Biochemist: The target is a DUF222 domain-containing protein from Nocardiopsis.

Its sequence is: MTAELAEGLRNWAEGYTADTAAVNLLIEHDVWLRRPDFVNRCVHQVPVSALVDPVRPIAHIDWEKAVKALNRRTFPASSSETGVLRIAASLAEDHPVKLRDALVGMDATTTAAVLTALTTAAGHRDRITLTLAARSRPDWL

The starting minibinder is: MSFMEEIKEFLEEVKEKVEKIEREDNEKNREEIKRVLDKLERLLVKHILKYDDEDVKELFKGLQIAKMEGFKLEMLDIFEEVAERFYEENN

In silico complex, binder last:
Amino acid sequence: MTAELAEGLRNWAEGYTADTAAVNLLIEHDVWLRRPDFVNRCVHQVPVSALVDPVRPIAHIDWEKAVKALNRRTFPASSSETGVLRIAASLAEDHPVKLRDALVGMDATTTAAVLTALTTAAGHRDRITLTLAARSRPDWL
Amino acid sequence: MSFMEEIKEFLEEVKEKVEKIEREDNEKNREEIKRVLDKLERLLVKHILKYDDEDVKELFKGLQIAKMEGFKLEMLDIFEEVAERFYEENN
């Protein structure tokens, strides 16, 4: 995934906590935005002629098309990868997701990215810190 | 709902919300207008690649400026004027 694409998606999401959460989740996960099949189908760059600042790119994700493609099994993907995209689409545009199914088999790093997105979407990113434990368990969660 | 029907809905909503904020300018009424503008921006970005139309581009640019700097009441008048022009020219 290019730095320009990530910049464009964040620029689109600027000012909208839910969109920012969804975009940052996909950027941090770094799976879907590397896939040409996903990017070509679902990610669109705004033409330069429609930009306020031609050196400030804007890109957006067609979440409805992404979810439809998932429902049709267009993308070969693990259940964890599919779950991440469905959660992102749910955050951005209220597409329904079955959380139990989405979380099955999700590793700790990906889970932390999802939880971070939830804190962002709720407007508490600056107040909530998530840390991965190194296999030792704290007394409470 | 078609793109043109959604533009008409925007025109009706923005007139209502502008009248409301002119009577009482508070955080609640400003948030209502922001939601209307957000809805319009999301609508426009879906259609901007399909329409090579200067009014659509002008609205999208204006909404981006409002997002970066915060909206002002005079911006709402401009958005309404451009949206009305686009609607009339395409119906």

Structural biologist: Every structure and effect we discuss is a computed prediction, with no binding measurements behind it.

Biochemist: What does E41I, in the binder's second helix, do?

Structural biologist: Predicted binding is essentially unchanged, so the starting design remains our baseline. Glu41 rests against the target's Trp12, whereas isoleucine only grazes that ring, and the binder's Phe60 loses its contact with it. Making this position hydrophobic is evidently not enough in itself.

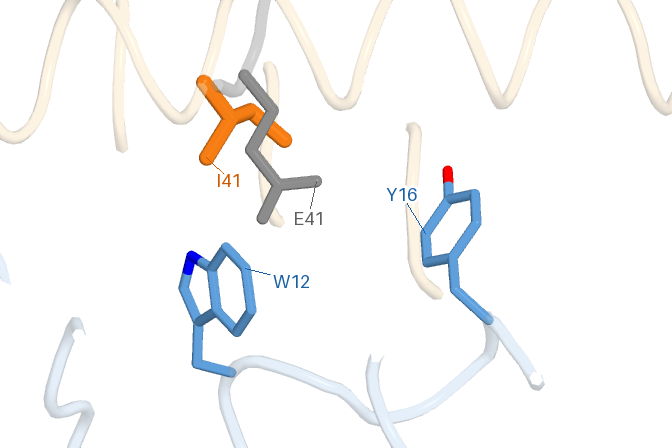
E41I beside target Trp12 and Tyr16, with the old side chain in gray, the new one in orange and target residues in blue. These views use one predicted model apiece and draw its polar contacts as dashes; the text goes by what most predictions agree on, which may be fewer bonds.

Biochemist: What about reversing the charge next door, with R42E?

Structural biologist: That gives a large predicted loss. Arg42 lies against the target's Trp12 and forms a salt bridge with its Asp19. The variant has no reliable placement on the target, so I can only infer the cause: glutamate would remove the bridge and bring two negative charges together.

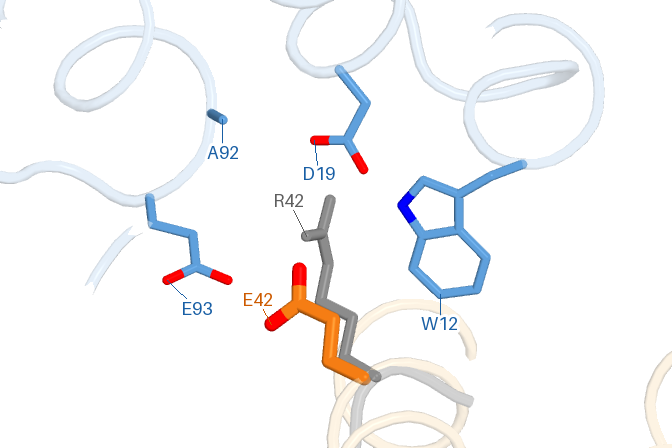
R42E laid onto the earlier design's pose, with target Trp12, Asp19, Ala92 and Glu93.

Biochemist: How does K61Y fare, on the binder's third helix?

Structural biologist: The modelled interaction gets weaker. Lys61 donates a hydrogen bond to the backbone of target Ser49 and lies along Ala50, Leu51 and Val52. The pose with tyrosine is uncertain, but a rigid ring may be unable to follow that stretch as a flexible lysine does.

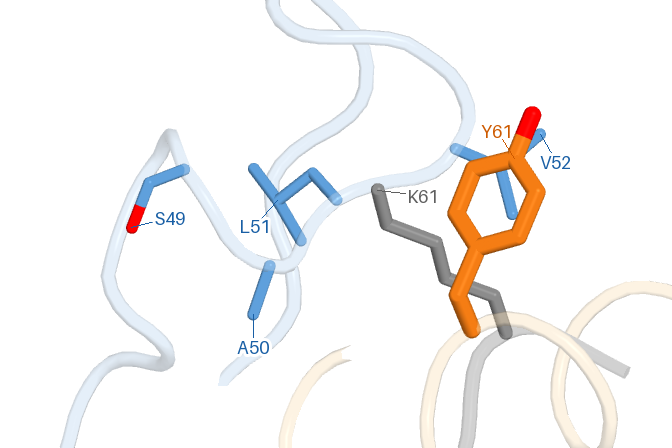
K61Y with target Ser49, Ala50, Leu51 and Val52.

Biochemist: And a smaller, polar residue there, K61N?

Structural biologist: It is predicted to impair binding severely. No dependable pose emerges, so I cannot describe new contacts. Asparagine can donate hydrogen bonds, but it probably lacks the length to reach the target's backbone while covering the neighbouring nonpolar side chains. Lys61 stays.

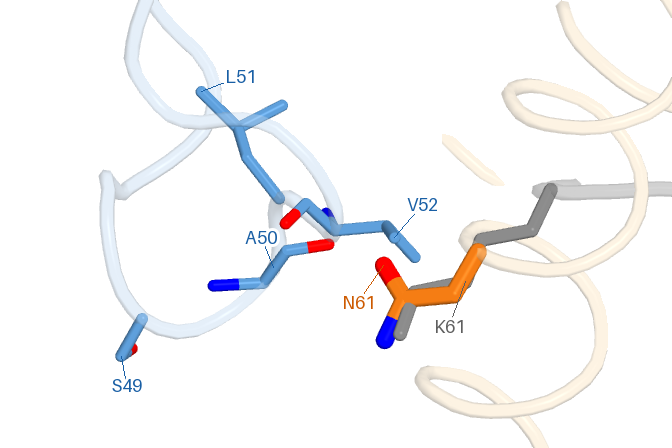
K61N beside the target stretch from Ser49 to Val52.

Biochemist: Back on the second helix, what happens with V45I?

Structural biologist: There is no appreciable predicted gain or loss, and the baseline keeps valine. Both side chains touch the target's Trp12 and His60, although the binder's Phe60 comes away from Trp12 in the variant. The extra carbon seems to be tolerated without adding anything useful.

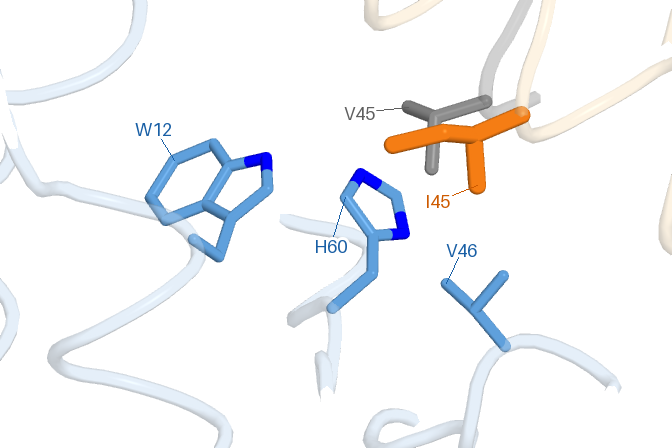
V45I with target Trp12, Val46 and His60.

Biochemist: What about V45S at the same position?

Structural biologist: Serine brings a predicted loss, so it is not kept. Where this variant would sit is unclear. Since valine and isoleucine both cover the target's Trp12 and His60, I infer that a small hydroxyl-bearing side chain offers those rings too little nonpolar surface.

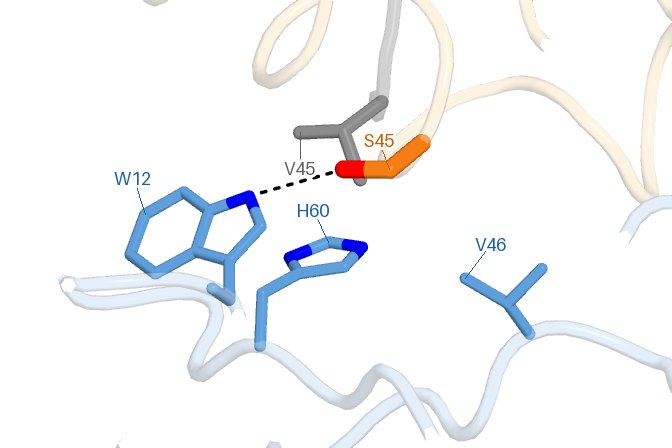
V45S near target Trp12, Val46 and His60.

Biochemist: How does the binder respond to K61S?

Structural biologist: The modelled interaction gets much weaker, and there is no trustworthy pose to inspect. Serine is probably too short to replace lysine's contacts from target Ser49 to Val52. Tyrosine, asparagine and serine also all remove a positive charge, so these variants cannot separate charge from shape.

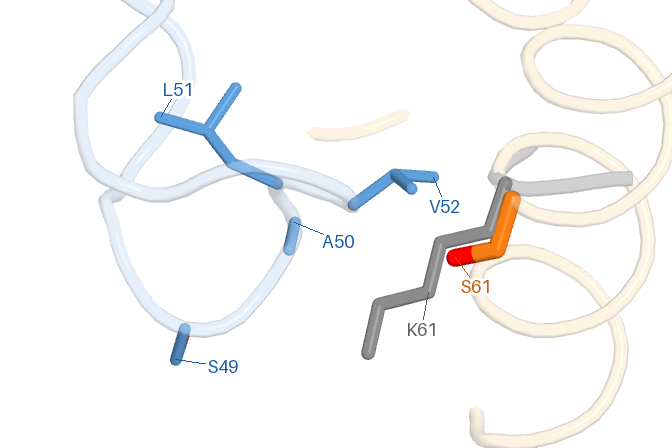
K61S alongside target Ser49, Ala50, Leu51 and Val52.

Biochemist: What does E41M do?

Structural biologist: It is predicted to improve binding and becomes the baseline. Methionine keeps glutamate's contact with target Trp12. Around it, the binder's Asp38 gains a contact with that ring while Val45 loses one, and binder Gln64 forms a hydrogen bond to the backbone of target Val52. Isoleucine also removed the charge, without benefit, so methionine's flexible, unbranched shape may be what suits this spot.

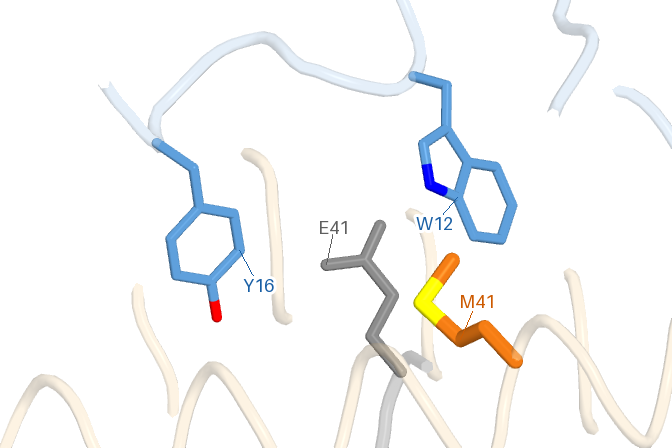
E41M with target Trp12 and Tyr16.

Biochemist: With Met41 in place, what is the effect of K46P?

Structural biologist: Predicted binding stays about level, and the mutation is not carried forward. Lys46 forms a salt bridge with target Asp62, while proline makes no lasting contact with the target. That bridge appears dispensable. Proline also tends to disrupt helices, and the contacts do not explain why it is tolerated here.

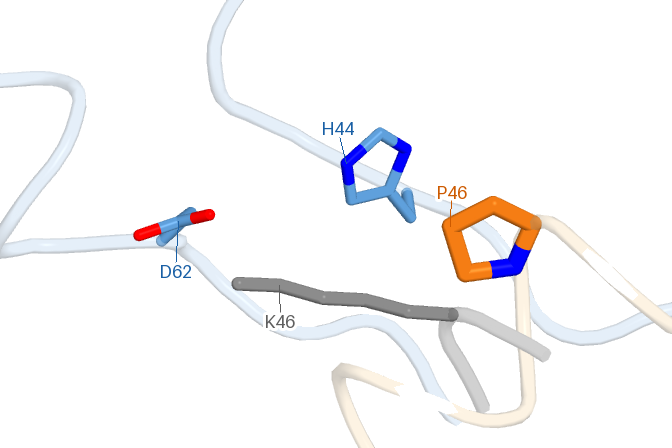
K46P near target His44 and Asp62.

Biochemist: And F60R, on the third helix?

Structural biologist: The predicted loss is large, so Phe60 stays. In the baseline its ring nestles against the target's Trp12, Val46 and Ala50. The arginine variant cannot be placed with any certainty, but burying a charge in that hydrophobic patch would probably cost favorable interactions with water and return little.

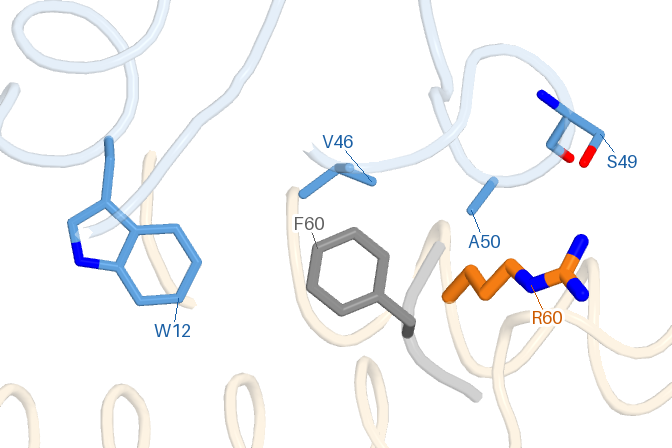
F60R superimposed on the earlier design's pose, with target Trp12, Val46, Ser49 and Ala50.

Biochemist: What comes of D38F, on the second helix?

Structural biologist: The modelled interaction gets stronger, and Phe38 joins Met41 in the baseline. Asp38 touches target Trp12 but sits close to the like charge of target Asp19. Phenylalanine contacts both of those and Tyr16, plausibly relieving repulsion while adding aromatic packing.

Other contacts shift too. Binder Lys34 and Arg42 gain hydrogen bonds to the backbones of target Gly15 and Ala92, respectively, and binder Val45 regains Trp12 as Met41 leaves it. Arg42 also loses target His60, and binder Leu49 loses target Pro47.

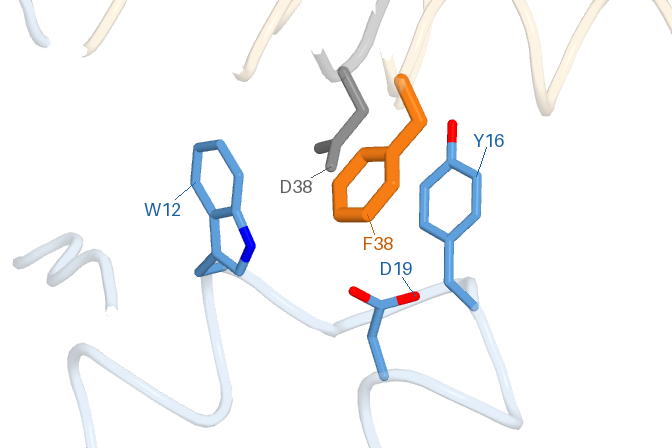
D38F with target Trp12, Tyr16 and Asp19.

Biochemist: What about E31Q, earlier in that helix?

Structural biologist: It is predicted to impair binding, so Glu31 is retained. Neither side chain touches the target consistently, which leaves no direct explanation. Elsewhere, binder Lys34 loses its hydrogen bonds to target Gly15 and Tyr16, and binder Arg42 loses its bridge to target Asp19. The binder's Met41 and Leu49 recover some packing, apparently too little to compensate.

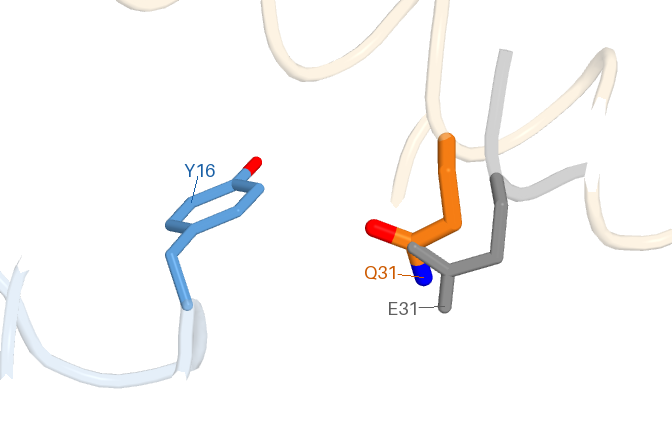
E31Q shown with target Tyr16.

Biochemist: One helical turn along, how does K34Y do?

Structural biologist: That is a predicted loss, and the baseline stands. Lys34 hydrogen-bonds to the backbone of target Gly15, leans on target Tyr16 and bonds to it through its own backbone. Tyrosine holds none of these contacts, and binder Arg42 loses its bond to target Ala92. Some packing is gained elsewhere, but this target loop seems to suit a slender hydrogen-bond donor better than another ring.

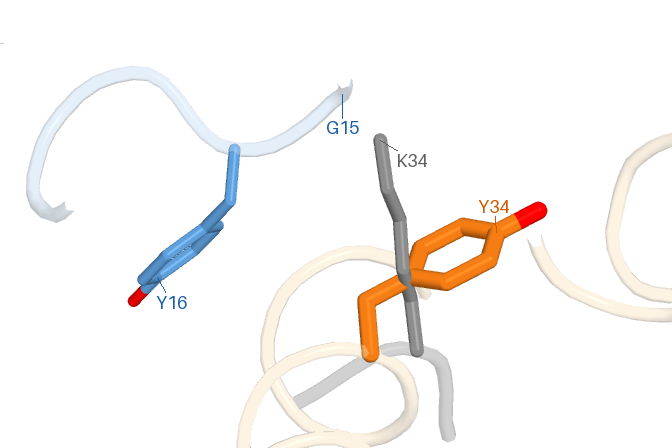
K34Y beside target Gly15 and Tyr16.

Biochemist: What if position 38 changes again, with F38N?

Structural biologist: The modelled interaction weakens, so phenylalanine remains. Asparagine still touches target Trp12 and even hydrogen-bonds to Asp19, but it gives up Tyr16. Meanwhile, binder Arg42 loses its bridge to Asp19 and its contacts with target Ala92 and Glu93. Since asparagine is also neutral, Phe38 probably contributes more than the removal of a negative charge.

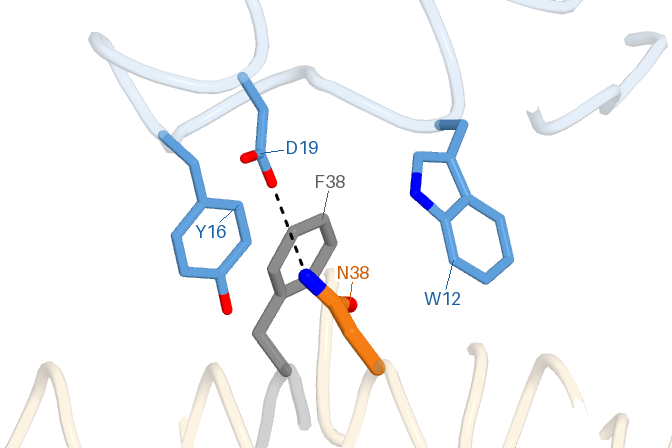
F38N with target Trp12, Tyr16 and Asp19.

Biochemist: How does V45L compare with the baseline?

Structural biologist: Leucine is predicted to impair binding and is set aside. Val45 now touches the target's Trp12, Val46 and His60, and leucine keeps only the latter two. The binder's Lys34 hydrogen bonds and the bridge from Arg42 to target Asp19 also disappear, despite some added packing nearby. Isoleucine's neutral result suggests that branching close to the backbone fits here, though that comparison uses an earlier baseline.

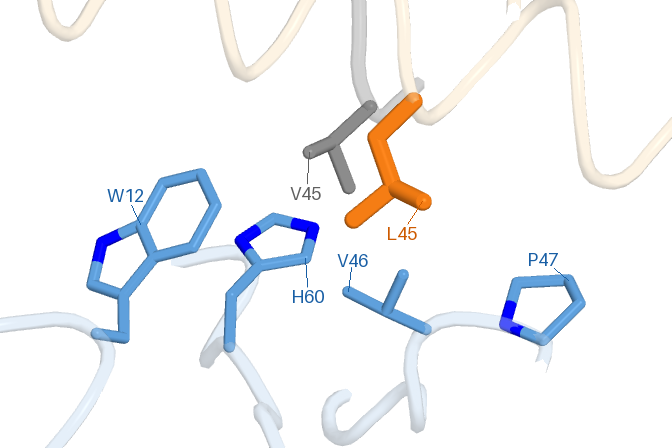
V45L among target Trp12, Val46, Pro47 and His60.

Biochemist: What does E27F do, near the start of the second helix?

Structural biologist: It gives a large predicted gain and is carried forward. Glu27 has no persistent partner on the target, whereas phenylalanine lies against its Ala122 and Gly123. Such small residues can let a flat ring approach closely, so the benefit may come from extending the interface.

Binder Glu31 now touches target Tyr16 and hydrogen-bonds to Thr17, and binder Lys34 settles against target Gly15. In exchange, the hydrogen bonds from Lys34 to Tyr16 and from binder Arg42 to target Ala92 go, as does a salt bridge between binder Lys46 and target Glu64.

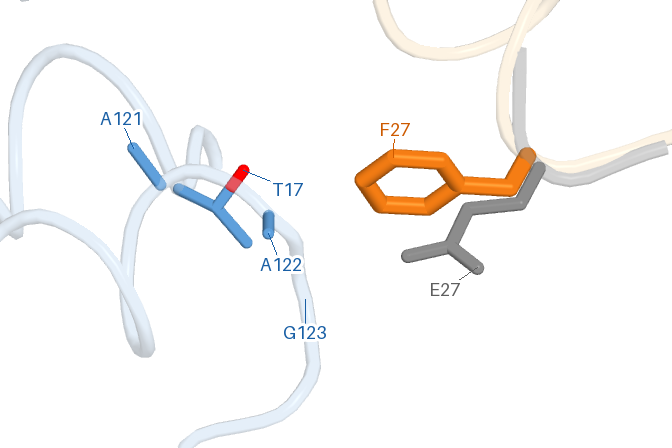
E27F with the old binder laid onto the new pose, beside target Thr17, Ala121, Ala122 and Gly123.

Biochemist: Which design comes out best overall?

Structural biologist: The one combining E41M, D38F and E27F. Its modelled interaction is much stronger than the starting design's, and its interface is predicted with confidence.

Its sequence is: MSFMEEIKEFLEEVKEKVEKIEREDNFKNREEIKRVLFKLMRLLVKHILKYDDEDVKELFKGLQIAKMEGFKLEMLDIFEEVAERFYEENN

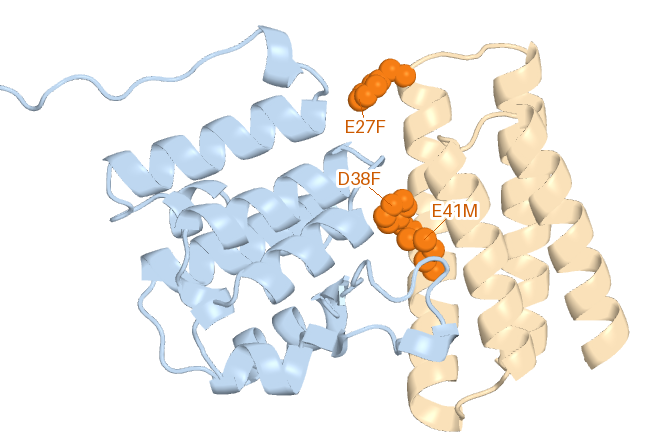
The whole final complex, with the target in pale blue, the binder in pale orange and the side chains that differ from the start as orange spheres.

Biochemist: So what does this target want from a binder?

Structural biologist: The predictions favor nonpolar side chains around the target's Trp12: aromatic rings at binder positions 38 and 60, a flexible methionine at 41, and valine or isoleucine at 45. A phenylalanine at 27 extends the interface to target Ala122 and Gly123.

They also favor long, positively charged side chains around that core. Binder Arg42 pairs with target Asp19 and Glu93 in the final complex, while binder Lys34 and Lys61 reach the target's backbone at Gly15 and Ser49. Glutamate is preferred to glutamine at binder position 31.

On the binder, the predictions argue against acidic residues at 38 or 42, asparagine at 38, arginine at 60, and serine or leucine at 45. They also discourage trading the lysine at 34 or 61 for tyrosine, or shortening Lys61 to a small polar residue.